Antibody design against a Micromonosporaceae AIG2-like protein

The target was a gamma-glutamylcyclotransferase AIG2-like domain-containing protein from Micromonosporaceae, possibly one domain of a longer chain. Its site was a patch of strands bordered by loops and a helix.

Target sequence: MPMLFSYGTLRDPAVQQATFGRLLTGQGDHLPGYAVTMLEITDPDVLAVSGQTHHPILVETGDEADSVPGAVFELTDDELVAADGYEVDDYYRVLVSLASGIRAWVYVAATP

Starting antibody Fv: VH: EVQLVESGGGLVQPGGSLRLSCAASGFTISDYEIHWVRQAPGKGLEWVAYIYAYISYTSYADSVKGRFTISADTSKNTAYLQMNSLRAEDTAVYYCARGDVINFGRLDYWGQGTLVTVSS VL: DIQMTQSPSSLSASVGDRVTITCRASQSIGNYLAWYQQKPGKAPKLLIYSASTLQSGVPSRFSGSRSGTDFTLTISSLQPEDFATYYCQQEGQYTDHLTFGQGTKVEIK

In silico complex, binder last:
Amino acid sequence: MPMLFSYGTLRDPAVQQATFGRLLTGQGDHLPGYAVTMLEITDPDVLAVSGQTHHPILVETGDEADSVPGAVFELTDDELVAADGYEVDDYYRVLVSLASGIRAWVYVAATP
Amino acid sequence: EVQLVESGGGLVQPGGSLRLSCAASGFTISDYEIHWVRQAPGKGLEWVAYIYAYISYTSYADSVKGRFTISADTSKNTAYLQMNSLRAEDTAVYYCARGDVINFGRLDYWGQGTLVTVSS
Amino acid sequence: DIQMTQSPSSLSASVGDRVTITCRASQSIGNYLAWYQQKPGKAPKLLIYSASTLQSGVPSRFSGSRSGTDFTLTISSLQPEDFATYYCQQEGQYTDHLTFGQGTKVEIK
Repeated sequence: MPMLFSYGTLRDPAVQQATFGRLLTGQGDHLPGYAVTMLEITDPDVLAVSGQTHHPILVETGDEADSVPGAVFELTDDELVAADGYEVDDYYRVLVSLASGIRAWVYVAATP
Repeated sequence: EVQLVESGGGLVQPGGSLRLSCAASGFTISDYEIHWVRQAPGKGLEWVAYIYAYISYTSYADSVKGRFTISADTSKNTAYLQMNSLRAEDTAVYYCARGDVINFGRLDYWGQGTLVTVSS
Repeated sequence: DIQMTQSPSSLSASVGDRVTITCRASQSIGNYLAWYQQKPGKAPKLLIYSASTLQSGVPSRFSGSRSGTDFTLTISSLQPEDFATYYCQQEGQYTDHLTFGQGTKVEIK
């Protein structure tokens, strides 16, 4: 069963209901060695489509004192595909190790 | 009924130490974050520290890092704040508060606070 | 740390008035902002989280909104029990530190 770490809106019950058709059971966790920064969107086409001026990106800092709080959820394979659809134009996923020792997927920015 | 009760406040001289307790009931503290937030007399709220005991994770405000240690005893359902090298600016009412572990940062239940006075 | 600038520092209002309080974050925090009410001698009480979601048991006269990094708490018709100090708080979504605004005292006119 794939594990997904979310520091964003996939933790929201309304988003979960719309995306998965159910509320997920989650556990709090942290992603050490990373920080989130807000990257300015400069491509006029992306600005026009998204309506956003900034998006979060994960930056690996190499400092274990840095940490991103979030939650980890167990998904089915079909639910992981649904999560990809929710994030489709903004992010892609990578596998990381969480503070709990859990290996989980996390979405990172697809393109600045 | 969710409840948090702080204890251990009092009068202490600069350079001294105190240990505060936050006894929880109506929930298991390892399922939540426990935060300490302080309020100096007539001033606003200042976040101090939190613990998520399930994964043994702690974080501290820069103003207290190296002097304060947060801990939990899950068998007693109690969190602690060990305060060392106390200064006059640490004088405050200290609240403990419960934070959701799925959505970090919102503090839904608070204790009534315990007063710490650091004075010569 | 993220700075939260709250305004006004105090205001006077009458029962029945519409009251607005603003809070500005020093950087983008998305919708990750909470509002608290504190009465003298009491602990803070969570009113709103995620900028606009009412905590269970909070009267519907309270509402929250966001425009960019500016956040607003609105009390649509002030009641006698609403005279208190209000704090905004960034929820630490992208950091494990929390930050509060300096507070807004709402007083009876």

HC and LC mark the antibody's heavy and light chains, and residues without a prefix belong to the target. Numbering is sequential along each chain. All structures were modeled and all binding outcomes predicted from them, with nothing measured.

At the start, CDR-H2 lay along the Q27 to H30 strand, CDR-H3 reached R11 and P69, and CDR-L3 met Y7 and the V36, M38 and P56 patch.

1. The first design combined HC Y50->S and Y57->K (CDR-H2), HC F104->S (CDR-H3) and LC T95->D (CDR-L3). Both tyrosines had packed against H30, with HC Y50 hydrogen bonding to it and HC Y57 to S67. HC F104 had rested on P69, which LC T95 grazed. Adding these replacements was predicted to weaken binding greatly. No reliable pose emerged, plausibly because polar side chains could not replace the aromatic cover over H30 and P69.

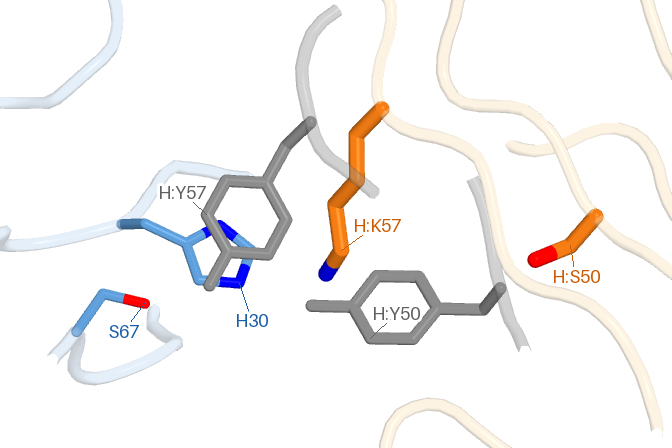
HC Y57->K and Y50->S beside H30 and S67, with old side chains gray, new ones orange and target residues blue. These views use one predicted model apiece and draw its polar contacts as dashes; a bond that most other predictions lack is treated as absent in the text.

2. This design made HC Y54->F (CDR-H2), HC Y57->N, and LC G92->N and Y94->R (CDR-L3). HC Y54 had hydrogen bonded to Q27, HC Y57 had covered H30 and S67, LC G92 had brushed P69, and LC Y94 had lain on V36, M38 and P56. Scoring suggested far poorer binding. The model found no dependable placement. Arginine probably suited that nonpolar patch badly, though any of the replacements could have contributed.

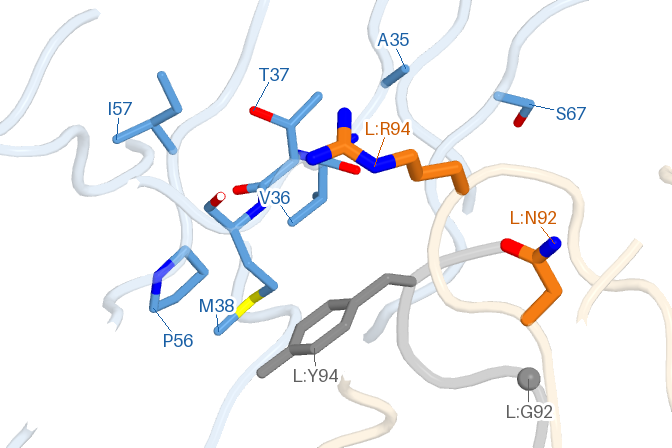
LC Y94->R and G92->N, overlaid on the earlier pose near V36, M38, P56 and S67.

3. HC Y54->L was paired with HC V101->Y (CDR-H3), where the old residues had touched Q27 and G28 respectively. Built from the running best, this variant was the weaker predicted binder. Leucine still packed on Q27, without the hydrogen bond. The new tyrosine lay across G26 to G28 and bonded to the G26 backbone, but HC I102 lost its packing on G26, Q27 and A71. The larger ring seemed to have displaced a useful neighbor.

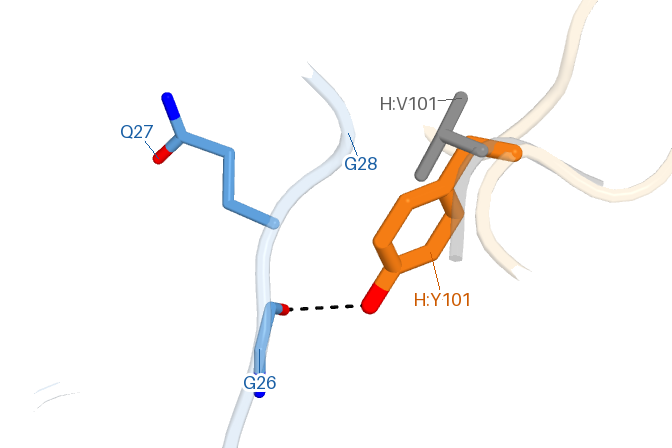
HC V101->Y beside G26, Q27 and G28.

4. Next came HC Y52->E (CDR-H2), HC I102->L (CDR-H3), and LC Q93->N and D96->T (CDR-L3). HC Y52 had bonded to the G28 backbone, and HC I102 had packed on G26, Q27 and A71 while its backbone bonded to R11. LC Q93 had bonded to R11 and the Y7 backbone, and LC D96 had skimmed S67 and P69. Together the replacements were expected to make binding much weaker. The pose became uncertain. Glycine leaves a flat surface for a ring, so losing HC Y52 was one possible cause.

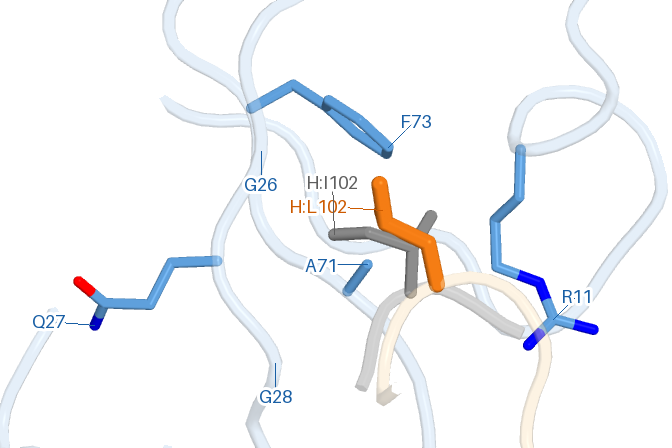
HC I102->L, overlaid on the earlier pose among R11, G26, Q27, G28, A71 and F73.

5. HC I55->T and Y57->S changed CDR-H2 alone. The isoleucine had packed on D29 and S100, and the tyrosine on H30 and S67. Scoring pointed to much poorer binding, and no trustworthy complex formed. Both replacements were smaller and more polar, so they probably buried too little of this surface.

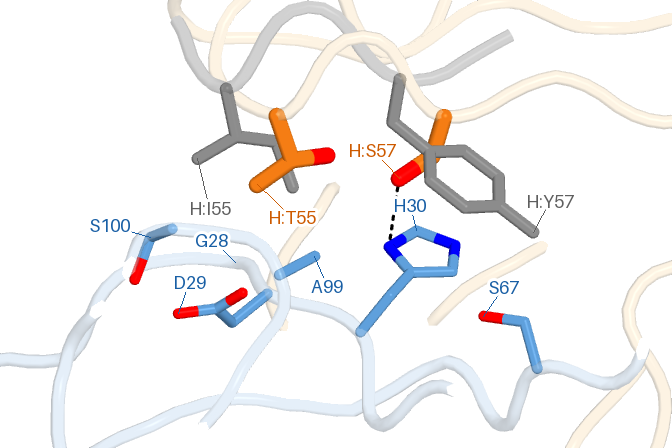
HC I55->T and Y57->S near D29, H30, S67 and S100.

6. This design joined HC Y52->F to LC Y32->L (CDR-L1), G92->L and Y94->L. HC Y52 had bonded to G28, and LC Y94 had covered the V36 patch. LC Y32 had lightly touched G8, T9 and R11, and LC G92 had brushed P69. The variant was modeled as a far weaker binder than the running best, with no settled pose. The lost hydroxyl at HC 52, poorer coverage at LC 94 and crowding at LC 92 were all possible reasons.

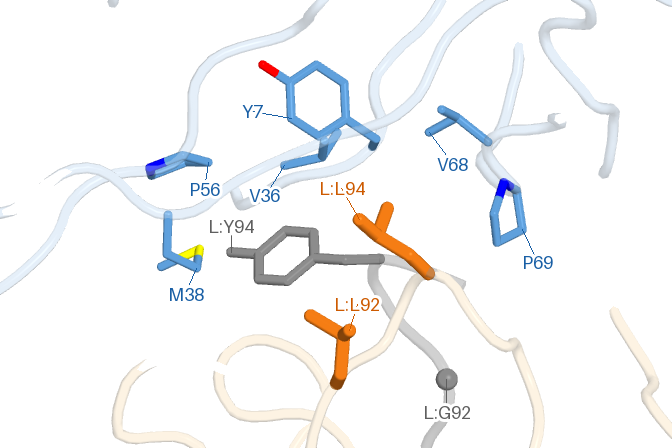
LC Y94->L and G92->L near Y7, V36, M38, P56 and P69.

7. HC N103->E (CDR-H3) and LC Y32->K replaced residues that had each made only glancing contact with R11. Adding them was predicted to weaken binding sharply. No contacts could be assigned with confidence. The lysine may have been repelled by R11, although the glutamate's effect could not be separated.

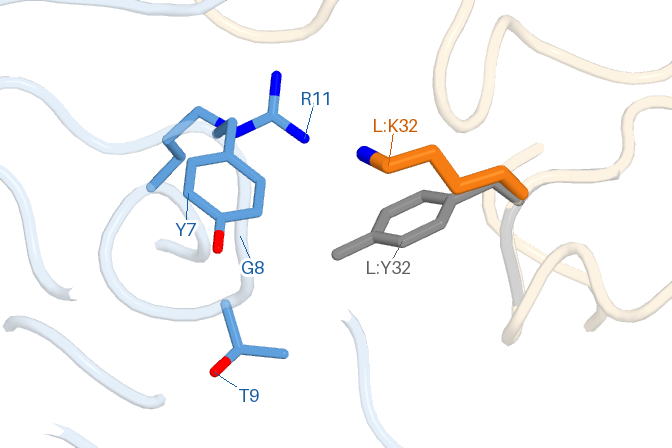
LC Y32->K, overlaid on the earlier pose beside Y7, G8, T9 and R11.

8. HC Y54->L, Y57->F, N103->Q and F104->L were made together. The old residues had, in order, bonded to Q27, bonded to S67 while covering H30, grazed R11 and packed on P69. Scoring suggested better binding, and this design became the running best. HC L54, F57 and L104 kept the packing without the tyrosine hydrogen bonds, while HC Q103 brushed R11, D12 and P13. Elsewhere, LC Y32 gained a bond to D12, LC D96 gained one to H30, and LC S28 loosened from M38. The old hydroxyls thus appeared dispensable, and the reappearance of HC L54 cast more suspicion on HC Y101 in design 3.

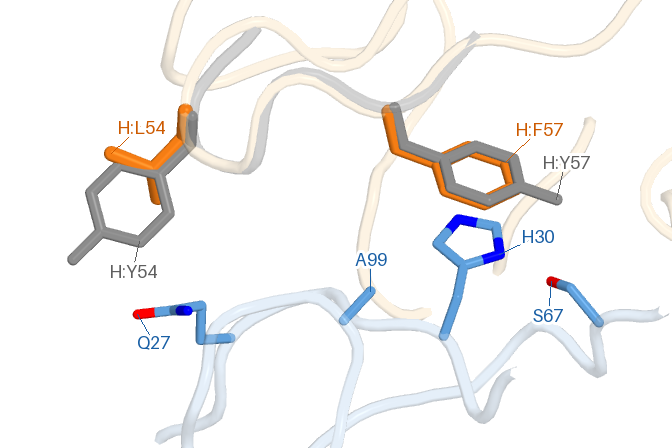
HC Y57->F and Y54->L beside Q27, H30, S67 and A99.

9. The next replacements were HC L54->F and L104->N, with LC S28->A and Y32->W (CDR-L1). The leucines had packed on Q27 and P69, LC S28 had grazed M38, and LC Y32 had bonded to D12. Built from the running best, the variant was a much weaker predicted binder and could not be placed reliably. Asparagine, like serine earlier, probably made a poor partner for the nonpolar ring of P69, and tryptophan may have been too bulky.

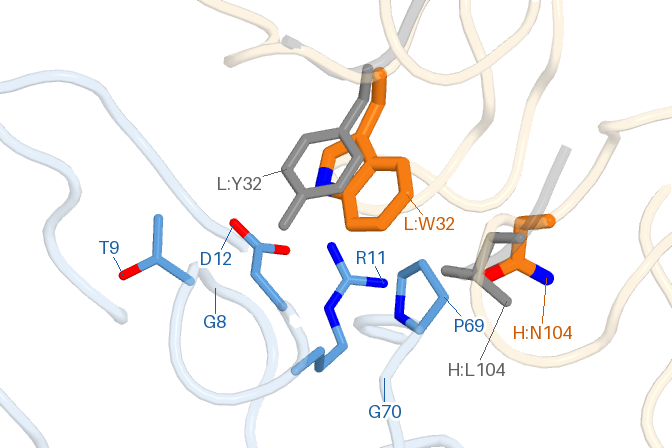
LC Y32->W and HC L104->N, overlaid on the earlier pose near R11, D12, P69 and G70.

10. This design made HC Y50->W, Y52->P and F57->Y, plus LC S28->I. HC Y50 had bonded to H30, HC Y52 had packed on G28, HC F57 had covered H30 and S67, and LC S28 had grazed M38. Adding these was expected to make binding weaker. HC W50 packed on H30 and P69, HC P52 met H30 instead of G28, HC Y57 kept the same partners, and LC I28 reached M38 and H54. However, HC Y50's bond to H30 was gone, as was LC D96's, and HC I102 left A71. The new packing apparently did not repay those losses.

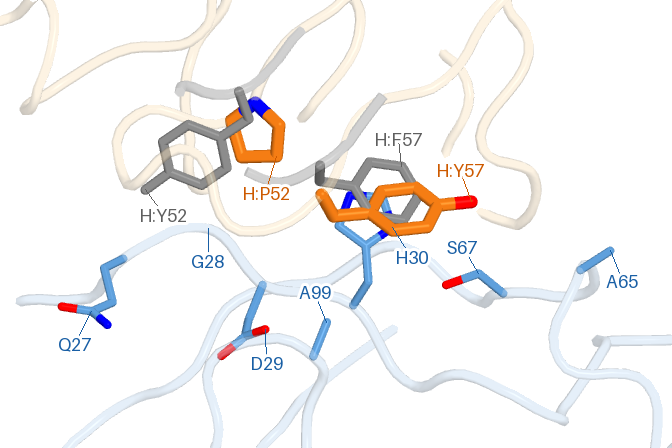
HC F57->Y and Y52->P near G28, D29, H30 and S67.

11. HC Y52->R and LC Y32->L replaced the tyrosines that had packed on G28 and bonded to D12. Scoring indicated far poorer binding, with no credible pose. Every design altering HC Y52 had now fared worse, hinting that tyrosine suited G28, though it was never changed alone.

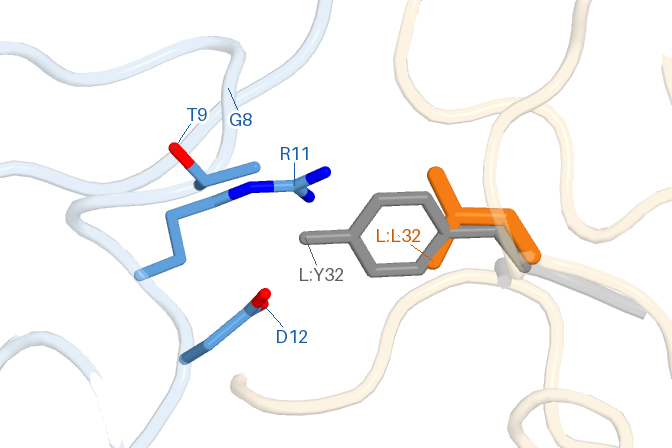
LC Y32->L, overlaid on the earlier pose beside G8, T9, R11 and D12.

12. LC Y32->E and D96->P removed side chains that had hydrogen bonded to D12 and to H30 and S67, respectively. This variant was the stronger predicted binder and became the running best. The proline packed on S67, while the glutamate only brushed R11. These contacts did not clearly explain the gain. Proline may have stiffened CDR-L3, or glutamate may have benefited from the nearby positive charge.

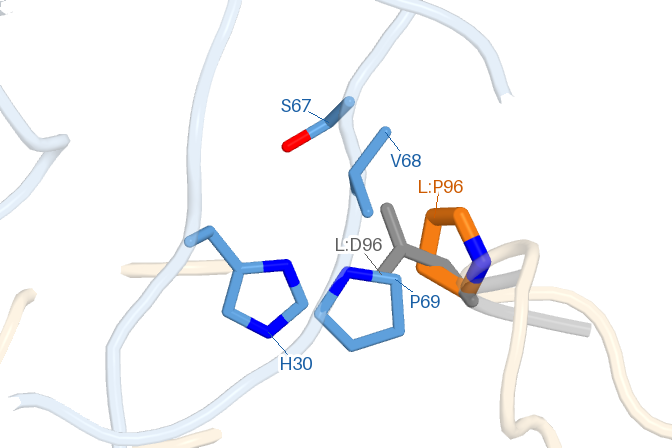
LC D96->P beside H30, S67, V68 and P69.

13. HC S30->N (CDR-H1) accompanied LC Q93->A. The serine had made no lasting contact, and the glutamine by now only skimmed Y7, R11 and P69. Adding the pair was predicted to tighten binding, and the design became the running best. Neither new residue touched the target consistently, but LC E32 formed a salt bridge with R11 and HC Q103 gained a backbone hydrogen bond to it. Trimming LC Q93 may have let R11 settle against these partners.

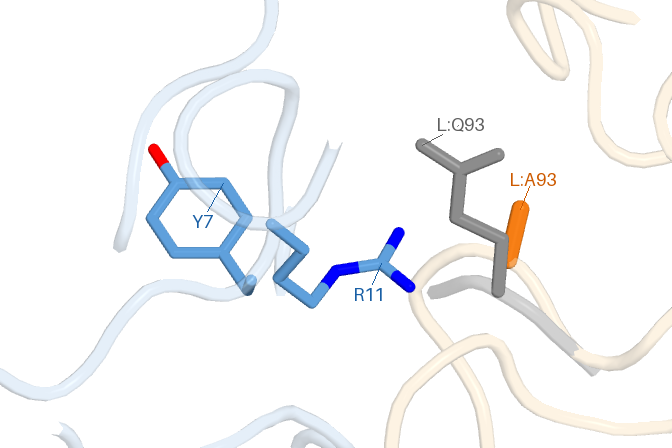
LC Q93->A near Y7 and R11.

14. This design combined HC L54->G and F57->L with LC E32->K and P96->I. The old residues had, in order, packed on Q27, covered H30 and S67, formed the R11 salt bridge and rested on S67. Scoring suggested much poorer binding, and the pose was no longer reliable. Reversing the charge beside R11 while shrinking the CDR-H2 side chains offered a likely explanation.

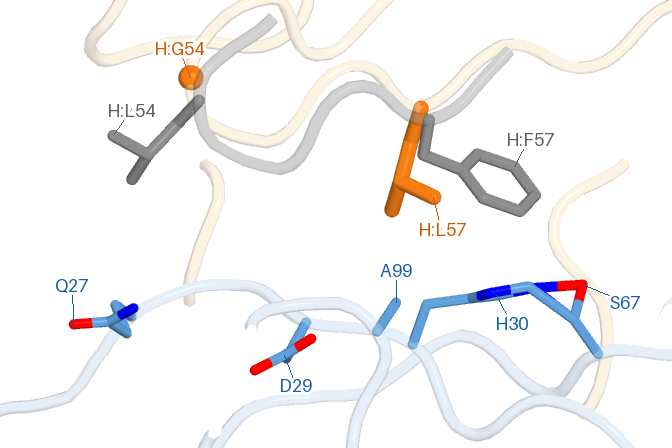
HC F57->L and L54->G near Q27, D29, H30 and S67.

Design 13 was the best overall, with a confidently modeled interface and far better predicted binding than the start. It carried HC S30->N, Y54->L, Y57->F, N103->Q and F104->L, and LC Y32->E, Q93->A and D96->P.

Final sequence: VH: EVQLVESGGGLVQPGGSLRLSCAASGFTINDYEIHWVRQAPGKGLEWVAYIYALISFTSYADSVKGRFTISADTSKNTAYLQMNSLRAEDTAVYYCARGDVIQLGRLDYWGQGTLVTVSS VL: DIQMTQSPSSLSASVGDRVTITCRASQSIGNELAWYQQKPGKAPKLLIYSASTLQSGVPSRFSGSRSGTDFTLTISSLQPEDFATYYCQQEGAYTPHLTFGQGTKVEIK

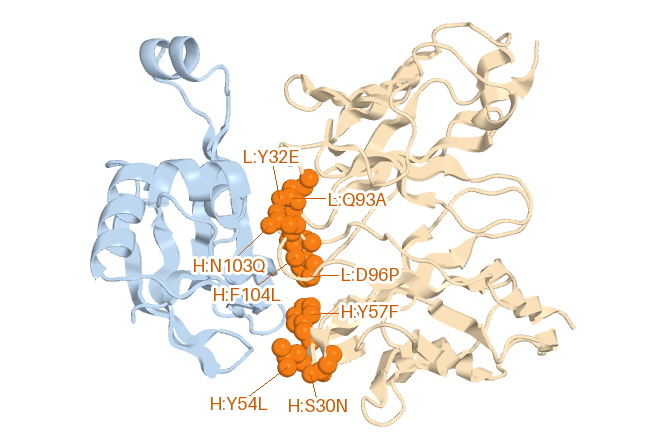
The final complex, with the target pale blue, the binder pale orange and side chains differing from the start as orange spheres.

Replacements always came in groups, so preferences at single positions remained inferences. Along the Q27 to H30 strand, the predictions favored tyrosines at HC 50 and 52 for hydrogen bonds to H30 and the G28 backbone, leucine at HC 54, isoleucine at HC 55 and an aromatic ring at HC 57. They favored a compact HC V101 beside I102, a nonpolar HC 104 on P69, tyrosine at LC 94 against Y7, V36 and P56, and proline at LC 96 on S67. Around R11, they favored an acidic LC 32, backbone hydrogen bonds from HC I102 and Q103, and a small LC 93. They disfavored lysine at LC 32, bulk at HC 101, nonaromatic residues at HC 57, polar ones at HC 104, and replacing HC Y52 or LC Y94.